# Editing a nanobody against a ubiquitin-like domain

The starting design is a 119-residue nanobody whose target is a ubiquitin-like domain-containing protein from Myrtoideae. Every structure and outcome here reflects a prediction model's reading of the interface, not an experiment.

Target: MAAPITSIGTERIDVRVRGQDDRILYFKINRTARLSRLFNIYCERRQLDVQTVQFLYEGNRITGNQTPQALGLEDGAELCAFVHQTGGGRQQHGHPISR

Starting nanobody: QVQLVESGGGLVQAGGSLRLSCAASGSIGSIYSMGWYRQAPGKQRELVAAINDDDIIVYADSVKGRFTISRDNAKNTVYLQMNSLKPGDTAVYYCNLVLFGPRGNENYWGQGTQVTVSS

The predicted pose of the binder on its target:
């Protein structure tokens, strides 16, 4: 008895990213791809600096080293992108961008 | 030298379909992405759809579910299948090719093809 082939047609899922202005971009991304790839493309297409944008899933910050699979994202999942305040002025008190 | 040849535009009634093609030729190195942008009169050019070499596909909200982008890697050709067309889809559609280059990504644009959707 053979199980149906289950992995081939499900390796990519639809993920939508909603910006603060309610504009949405839709992505098809491999479940095992690092989300940094999606974040970089989103910011490139929206002409944003990826260093200034936080991405959220269900209200929780997510990071570029995570994958859709690790987060349990299902087809049609929505991420939110928010430009966070940067200290940009007198002194940068933040840590370097994560390694 | 890089050349982009677009085809498939035209006049179609609302609800109809068109299929755009864009073939890239010339000194094509490593492709970062191929895709389609559009520009209606008096508006800024906007992304419609793109496909990256790493299998990430992106669609604008306004076309999701109606348009499908695909690529034939052997021919360096990208296609845009446009179904359920609406008058708001009327625009000049531009093919975009982005190549990896030694000083950063290099963008190339087609001359554009008109799509007109009548009611």
């Amino acid at each position: 008895m053979a199980a149906p082939i289950t992995s081939i047609g499900t390796e990519r899922i639809d993920v939508r990213v909603r910006g603060q202005d309610d504009r949405i971009l839709y992505f098809k991304i491999n479940r095992t791809a690092r989300l940094s790839r999606l974040f970089n493309i989103y910011c490139e297409r929206r002409q944003l600096d990826v260093q200034t944008v936080q991405f959220l899933y269900e209200g929780n910050r997510i990071t570029g080293n995570q994958t859709p699979q690790a987060l349990g994202l299902e087809d049609g999942a929505e991420l939110c992108a928010f430009v966070h305040q940067t200290g940009g002025g007198r002194q940068q008190h933040g840590h370097p961008i994560s390694r | 030298q890089v050349q982009l040849v677009e085809s498939g535009g035209g006049l179609v009634q609302a609800g109809g379909s068109l299929r755009l093609s864009c073939a890239a030729s010339g000194s094509i190195g490593s492709i970062y992405s191929m895709g389609w942008y559009r520009q209606a009169p008096g508006k800024q050019r906007e992304l419609v759809a793109a496909i990256n070499d790493d299998d990430i596909i992106v669609y604008a909200d306004s076309v999701k579910g109606r348009f499908t982008i695909s690529r034939d890697n052997a021919k360096n050709t990208v296609y845009l299948q446009m179904n359920s067309l609406k008058p708001g889809d009327t625009a000049v559609y531009y093919c975009n090719l982005v190549l990896f280059g030694p000083r950063g990504n290099e963008n190339y644009w087609g001359q554009g093809t008109q799509v007109t959707v009548s009611s």

Numbering runs sequentially along each chain, rather than by an antibody scheme. The binder's CDR2 lies along a target strand, with Ile57 and Tyr59 pairing backbones with target Lys28 and Tyr26. Binder Ile56 and Val58 cover hydrophobic residues alongside. On a neighboring target helix, Arg37, Glu44 and Arg45 meet binder Asp54, Tyr32 and Tyr37, respectively.

All edits are to the binder. Each design is built from and compared with the best one so far, called the parent sequence.

## Design 1: Val58 to Tyr

What happens when CDR2's Val58 becomes Tyr?

Result: Predicted binding is sharply reduced. Valine rests against target Leu25 and Phe27, whereas tyrosine leaves the model unable to place the binder reliably. The ring is probably too large for this spot.

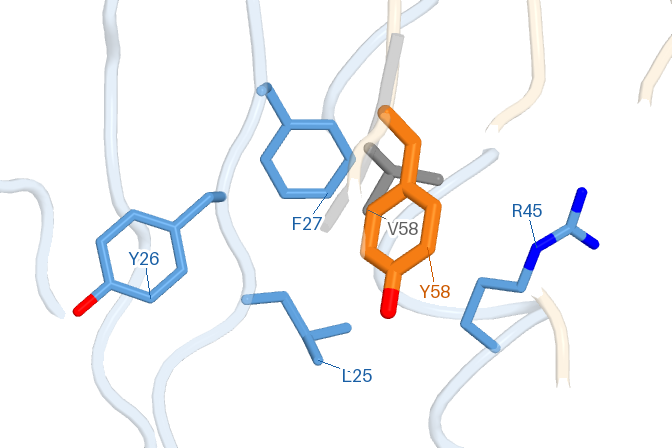
Val58 to Tyr beside target Leu25 and Phe27, with the old side chain gray, the new one orange and target residues blue. The close-ups each come from a single predicted structure, whose polar contacts are dashed; the discussion ignores those that don't recur across predictions.

## Design 2: Ile56 to Tyr, Ile57 to Glu

How do Tyr56 and Glu57 fare together in CDR2?

Result: They come out behind in the prediction. Tyr56 keeps isoleucine's contacts with target Ile29, Arg37 and Ile41 and adds Ala33 and Leu38. Glu57 gains a salt bridge to target Arg12. Extra contacts do not explain a setback, though burying polar groups may carry a cost.

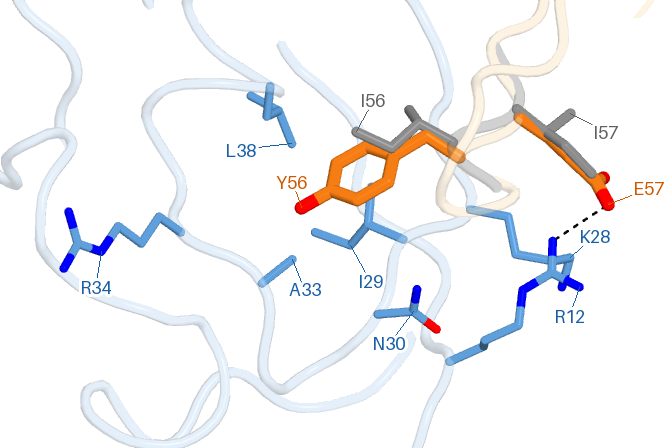
Ile56 to Tyr and Ile57 to Glu near target Arg12, Lys28 and Ile29.

## Design 3: Tyr32 to Gly

What follows from changing CDR1's Tyr32 to Gly?

Result: The edit is expected to hurt badly. Tyrosine's packing and hydrogen bond with target Glu44 vanish. Glycine may also loosen the loop by removing a supporting ring.

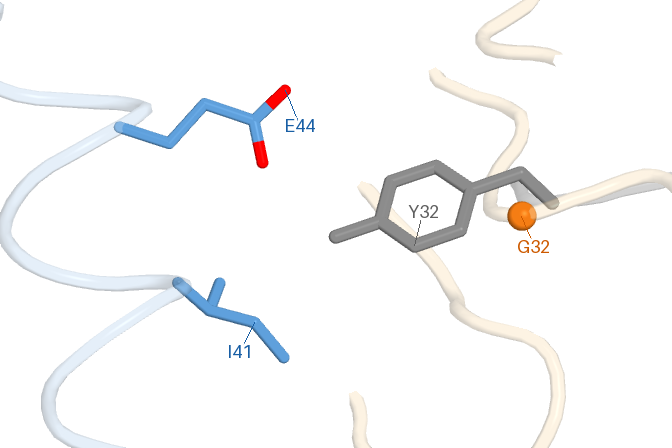
Tyr32 to Gly near target Ile41 and Glu44.

## Design 4: Ile56 to Val, Ile57 to Leu

What do Val56 and Leu57, both conservative edits, do?

Result: Predicted binding is reduced. Val56 touches the same target residues, while Leu57 shifts its packing from target Lys28 to Arg12. Binder Asp61 loses target Ile24, and binder Tyr32 its hydrogen bond, suggesting that small shape changes disturb the wider fit.

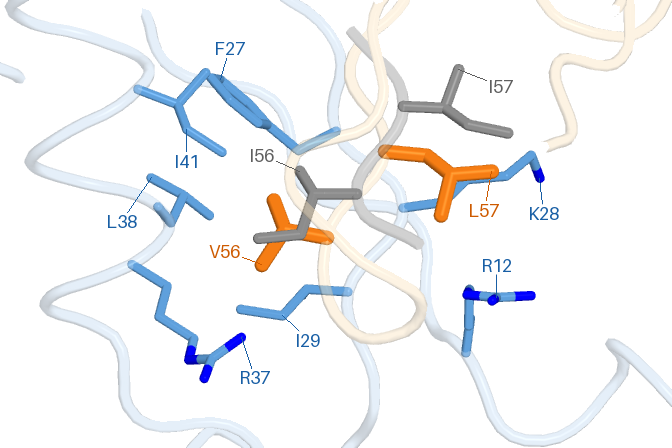
Ile56 to Val and Ile57 to Leu near target Arg12, Lys28 and Ile41.

## Design 5: Ile57 to Val, Glu106 to Pro, Asn107 to Gln

How does Val57 perform alongside Pro106 and Gln107 in CDR3?

Result: This design comes out ahead in the prediction and becomes the parent sequence. Val57 keeps the backbone bond to target Lys28 but stops packing against it. Neither CDR3 position touches the target consistently, before or after. The contacts leave the gain unexplained, although proline might stiffen the loop.

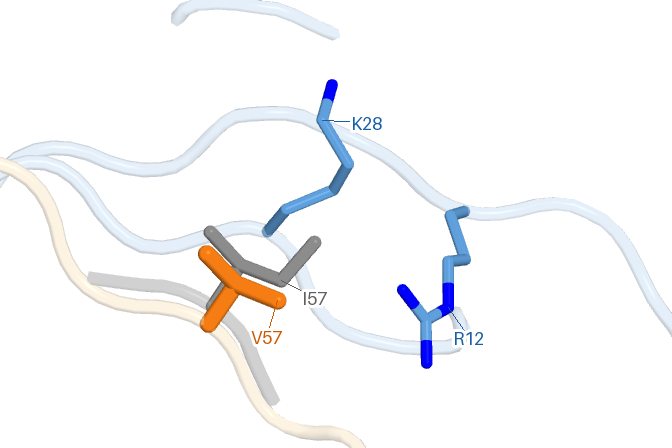
Ile57 to Val beside target Arg12 and Lys28.

## Design 6: Tyr32 to Phe, Val57 to Ile

What if Tyr32 becomes Phe and Val57 returns to Ile?

Result: Predicted binding is improved, and both edits carry forward. Ile57 packs against target Lys28 again. Phe32 lacks tyrosine's hydroxyl and has no lasting target contact, but binder Val98 now meets target Glu44 and binder Asn96 bonds to target Arg45. Since glycine fared poorly, the ring at 32 may matter more for loop shape than for touching the target.

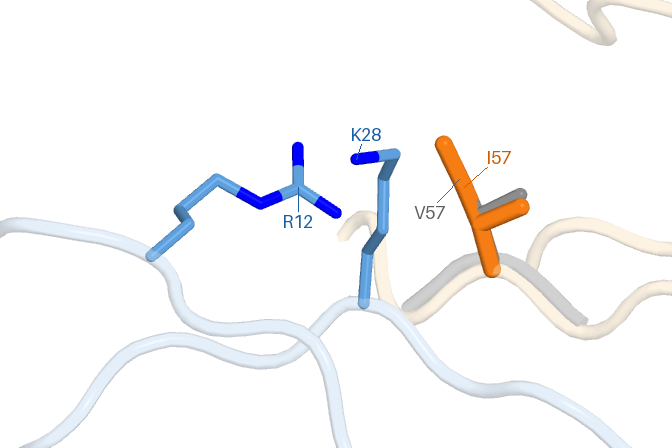
Val57 to Ile beside target Arg12 and Lys28.

## Design 7: Ser33 to Arg, Ala50 to Thr

What comes of Arg33 in CDR1 with Thr50 in CDR2?

Result: The pair falls far behind in the prediction. Ser33 hydrogen-bonds to target Arg45. Arginine instead forms a salt bridge with target Glu44, but brings positive charge close to Arg45. Thr50 bonds to and packs against Arg45, which alanine only grazes. Binder Tyr37 stops packing there, so crowding and repulsion may outweigh the new bonds.

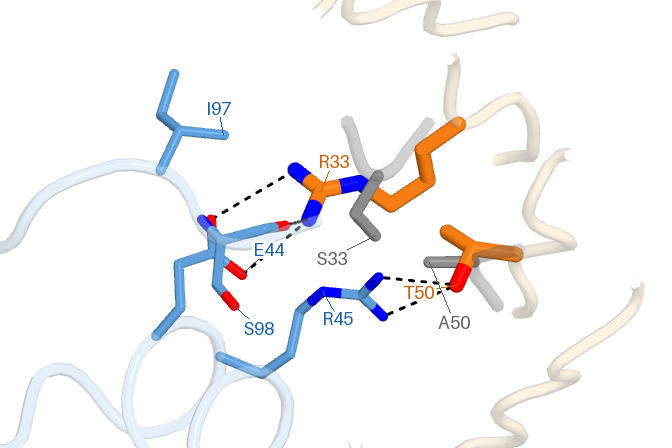
Ser33 to Arg and Ala50 to Thr near target Glu44 and Arg45.

## Design 8: Met34 to Thr, Ala50 to Glu, Val58 to Leu

How does the binder respond to Thr34, Glu50 and Leu58?

Result: Predicted binding drops steeply, and no dependable arrangement emerges. Met34 and Ala50 only brush target Arg45 in the parent sequence, while Val58 sits against target Leu25 and Phe27. Larger side chains at 50 and 58 may not fit, or Thr34 may unsettle the fold.

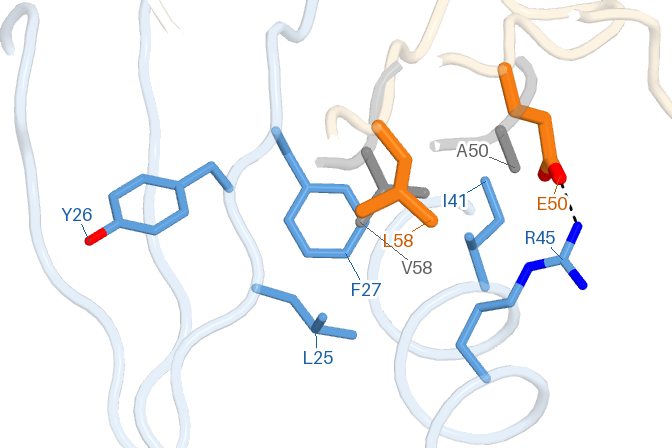
Val58 to Leu and Ala50 to Glu near target Leu25, Phe27 and Arg45.

## Design 9: Asn52 to Asp

What is the effect of changing CDR2's Asn52 to Asp?

Result: The edit is expected to help, and it joins the parent sequence. Aspartate keeps asparagine's packing on target Ile41 and adds a salt bridge to target Arg37. Binder Phe100 also gains contact with target Asn40 and Ile41. The likely advantage is a complementary charge with almost no change in shape.

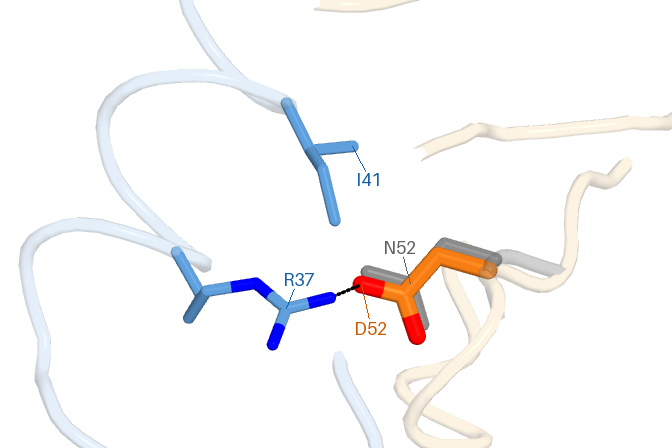
Asn52 to Asp beside target Arg37 and Ile41.

## Design 10: Ser33 to Gly, Asp52 to Asn, Asp54 to Glu

Where do Gly33, Asn52 and Glu54 leave the design?

Result: It lands far behind in the prediction. Glu54 preserves a salt bridge to target Arg37, but Asn52 gives one up, and Gly33 loses serine's hydrogen bonds to target Arg45. Undoing the preceding gain probably contributes.

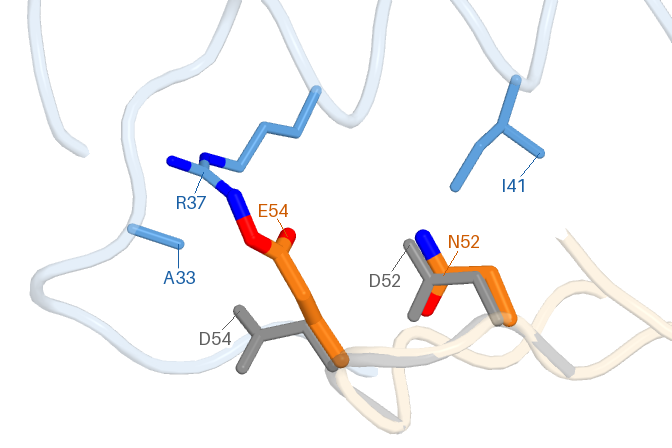
Asp54 to Glu and Asp52 to Asn near target Arg37 and Ile41.

## Design 11: Asp55 to Glu, Ile57 to Val, Phe100 to Ile

What about Glu55 and Val57 in CDR2, with Ile100 in CDR3?

Result: Predicted binding is greatly reduced. Glu55 and Val57 retain their backbone bonds to target Arg12 and Lys28. Ile100, however, loses the ring's packing on target Asn40, Ile41 and Glu44, making it the likeliest cause.

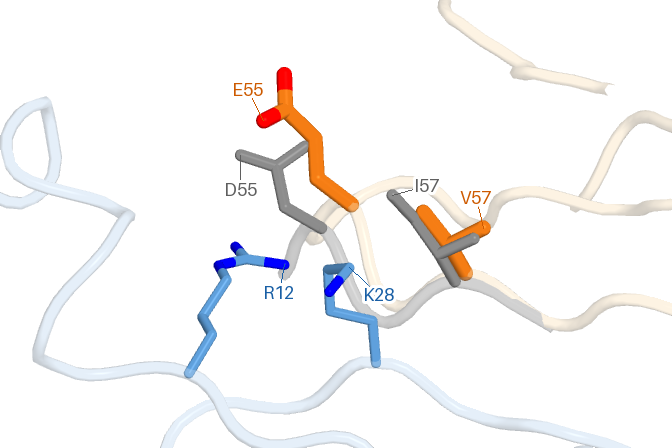
Ile57 to Val and Asp55 to Glu beside target Arg12 and Lys28.

## Design 12: Asp54 to Tyr, Phe100 to Trp

How do the larger Tyr54 and Trp100 compare?

Result: Together they are expected to hurt considerably. Tyr54 trades a salt bridge with target Arg37 for packing. Trp100 leaves phenylalanine's place on the helix and only skims Arg37, suggesting that not every aromatic ring fits there.

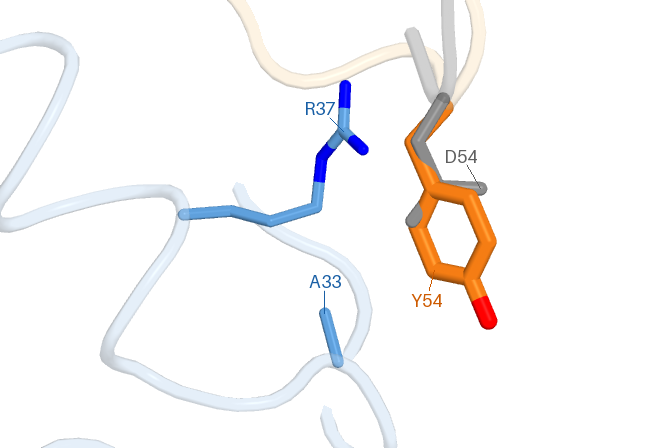
Asp54 to Tyr near target Ala33 and Arg37.

## Design 13: Asp54 to Met, Asp55 to Tyr

What happens when Asp54 becomes Met and Asp55 becomes Tyr?

Result: The design trails by a wide margin in the prediction. Met54 lies against target Arg37 without a salt bridge, while Tyr55 keeps the backbone bond to target Arg12. Removing two negative charges near these arginines may be costly.

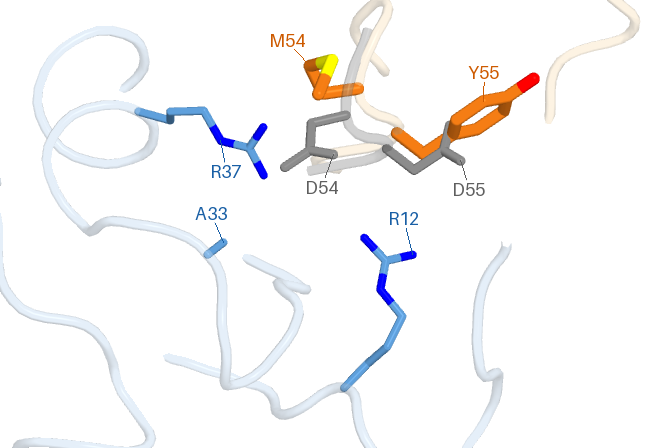
Asp55 to Tyr and Asp54 to Met near target Arg12 and Arg37.

## Design 14: Ser33 to Asp, Asp54 to Gly, Asn96 to Ser

How do Asp33, Gly54 and CDR3's Ser96 work together?

Result: Predicted binding is much reduced. Positions 33 and 96 both lose their hydrogen bonds to target Arg45, and Asp33 forms no salt bridge despite its charge. Gly54 exchanges the bridge to target Arg37 for a backbone bond to target Arg12. The losses along the helix probably add up.

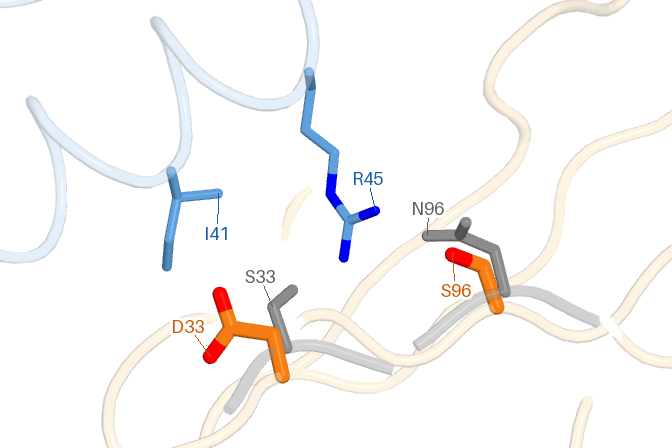
Ser33 to Asp and Asn96 to Ser near target Ile41 and Arg45.

## Design 15: Asp52 to Glu

What does lengthening Asp52 to Glu do?

Result: This edit is expected to hurt severely. Glutamate still contacts target Arg37 and Ile41, but binder Asp54 loses its salt bridge and binder Ser33 its backbone bond to target Arg45. One extra carbon apparently displaces the neighbors.

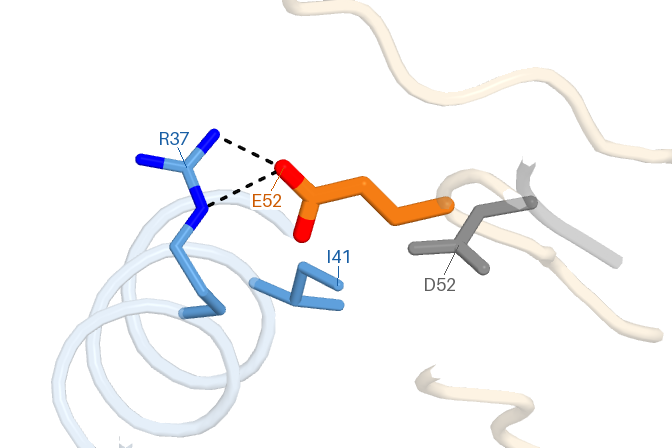
Asp52 to Glu beside target Arg37 and Ile41.

## Design 16: Asp53 to Gly, Ile56 to Phe

What follows from placing Gly53 and Phe56 in CDR2?

Result: They come out far behind in the prediction. Gly53 forfeits a salt bridge to target Arg37. Phe56, like tyrosine earlier, reaches target Ala33 and Leu38, while binder Phe100 loses target Asn40 and Ile41. Lost charge or added bulk could be responsible.

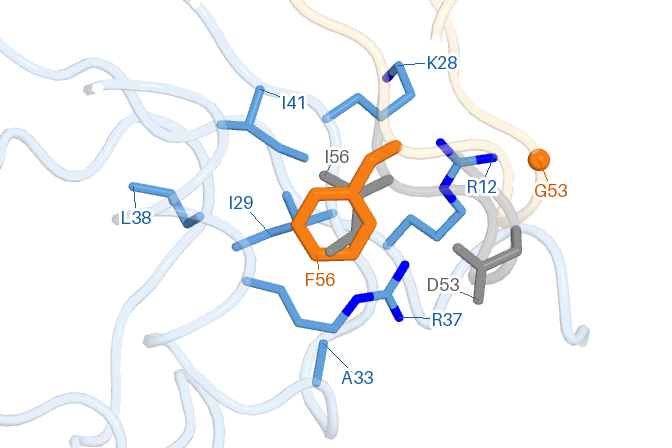
Ile56 to Phe and Asp53 to Gly near target Ile29, Arg37 and Ile41.

## Design 17: Ser33 to Gly, Asp54 to Arg, Val58 to Pro

How does the combination of Gly33, Arg54 and Pro58 fare?

Result: Predicted binding is essentially unchanged, and the parent sequence stays. Gly33 loses the bonds to target Arg45, and Arg54 replaces a salt bridge with like charge beside target Arg37. Compensation may come from compact Pro58, which adds target Ile41 to valine's contacts, and from binder Asp52 switching its bridge to Arg45. Neither Ser33 nor Asp54 appears indispensable.

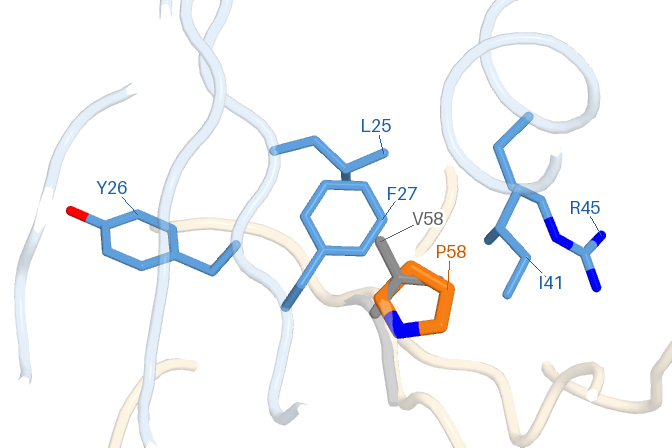
Val58 to Pro near target Leu25, Phe27 and Ile41.

## Design 18: Phe100 to Lys

What happens when Phe100 alone becomes Lys?

Result: Predicted binding is heavily reduced. Lysine keeps none of the ring's contacts with target Asn40, Ile41 and Glu44, and forms no salt bridge with the glutamate. This patch seems to want a flat, nonpolar partner.

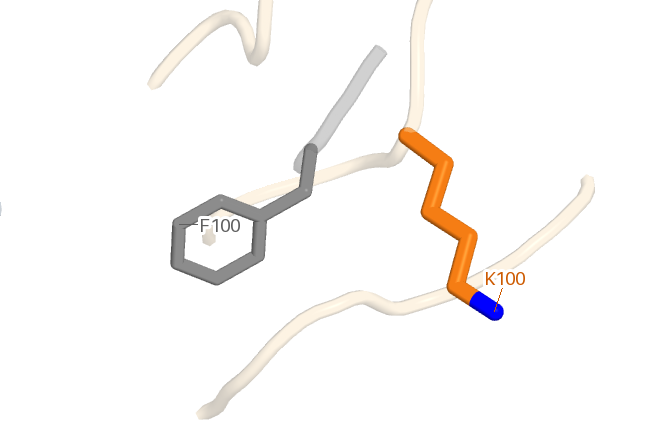
Phe100 to Lys, with the old binder laid onto the new pose and no target residue near enough to draw.

## The best design

Design 9 is best overall, far ahead of the start in the prediction and with a confidently modelled interface. It carries Tyr32 to Phe, Asn52 to Asp, Glu106 to Pro and Asn107 to Gln.

Final nanobody: QVQLVESGGGLVQAGGSLRLSCAASGSIGSIFSMGWYRQAPGKQRELVAAIDDDDIIVYADSVKGRFTISRDNAKNTVYLQMNSLKPGDTAVYYCNLVLFGPRGNPQYWGQGTQVTVSS

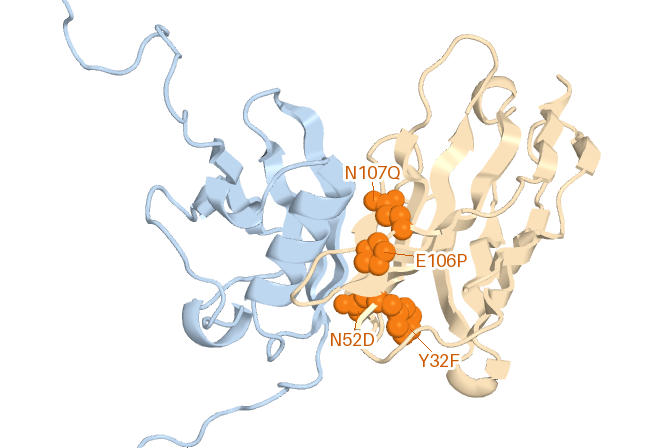
The final complex, with the target pale blue, the binder pale orange and side chains that differ from the start as orange spheres.

## What this target wants

Along the target's strand, the predictions favor backbone pairing through binder positions 57 and 59, with isoleucine at 56 and a compact hydrophobic residue at 58. Valine suits 58 and proline is tolerated in combination, but both designs with larger residues there lose a reliable pose.

On the helix, they favor aspartates at binder positions 52, 53 and 54 around target Arg37. The evidence is clearest at 52, where Asp beats both Asn and Glu. Binder Phe100 covers target Asn40, Ile41 and Glu44, while binder Ser33, Tyr37 and Asn96 offer neutral hydrogen-bonding groups to target Arg45. An aromatic ring at binder position 32 is favored too.

The predictions argue against replacing Phe100, enlarging positions 50, 56 or 58, and treating a new salt bridge as a gain when it disturbs the surrounding fit.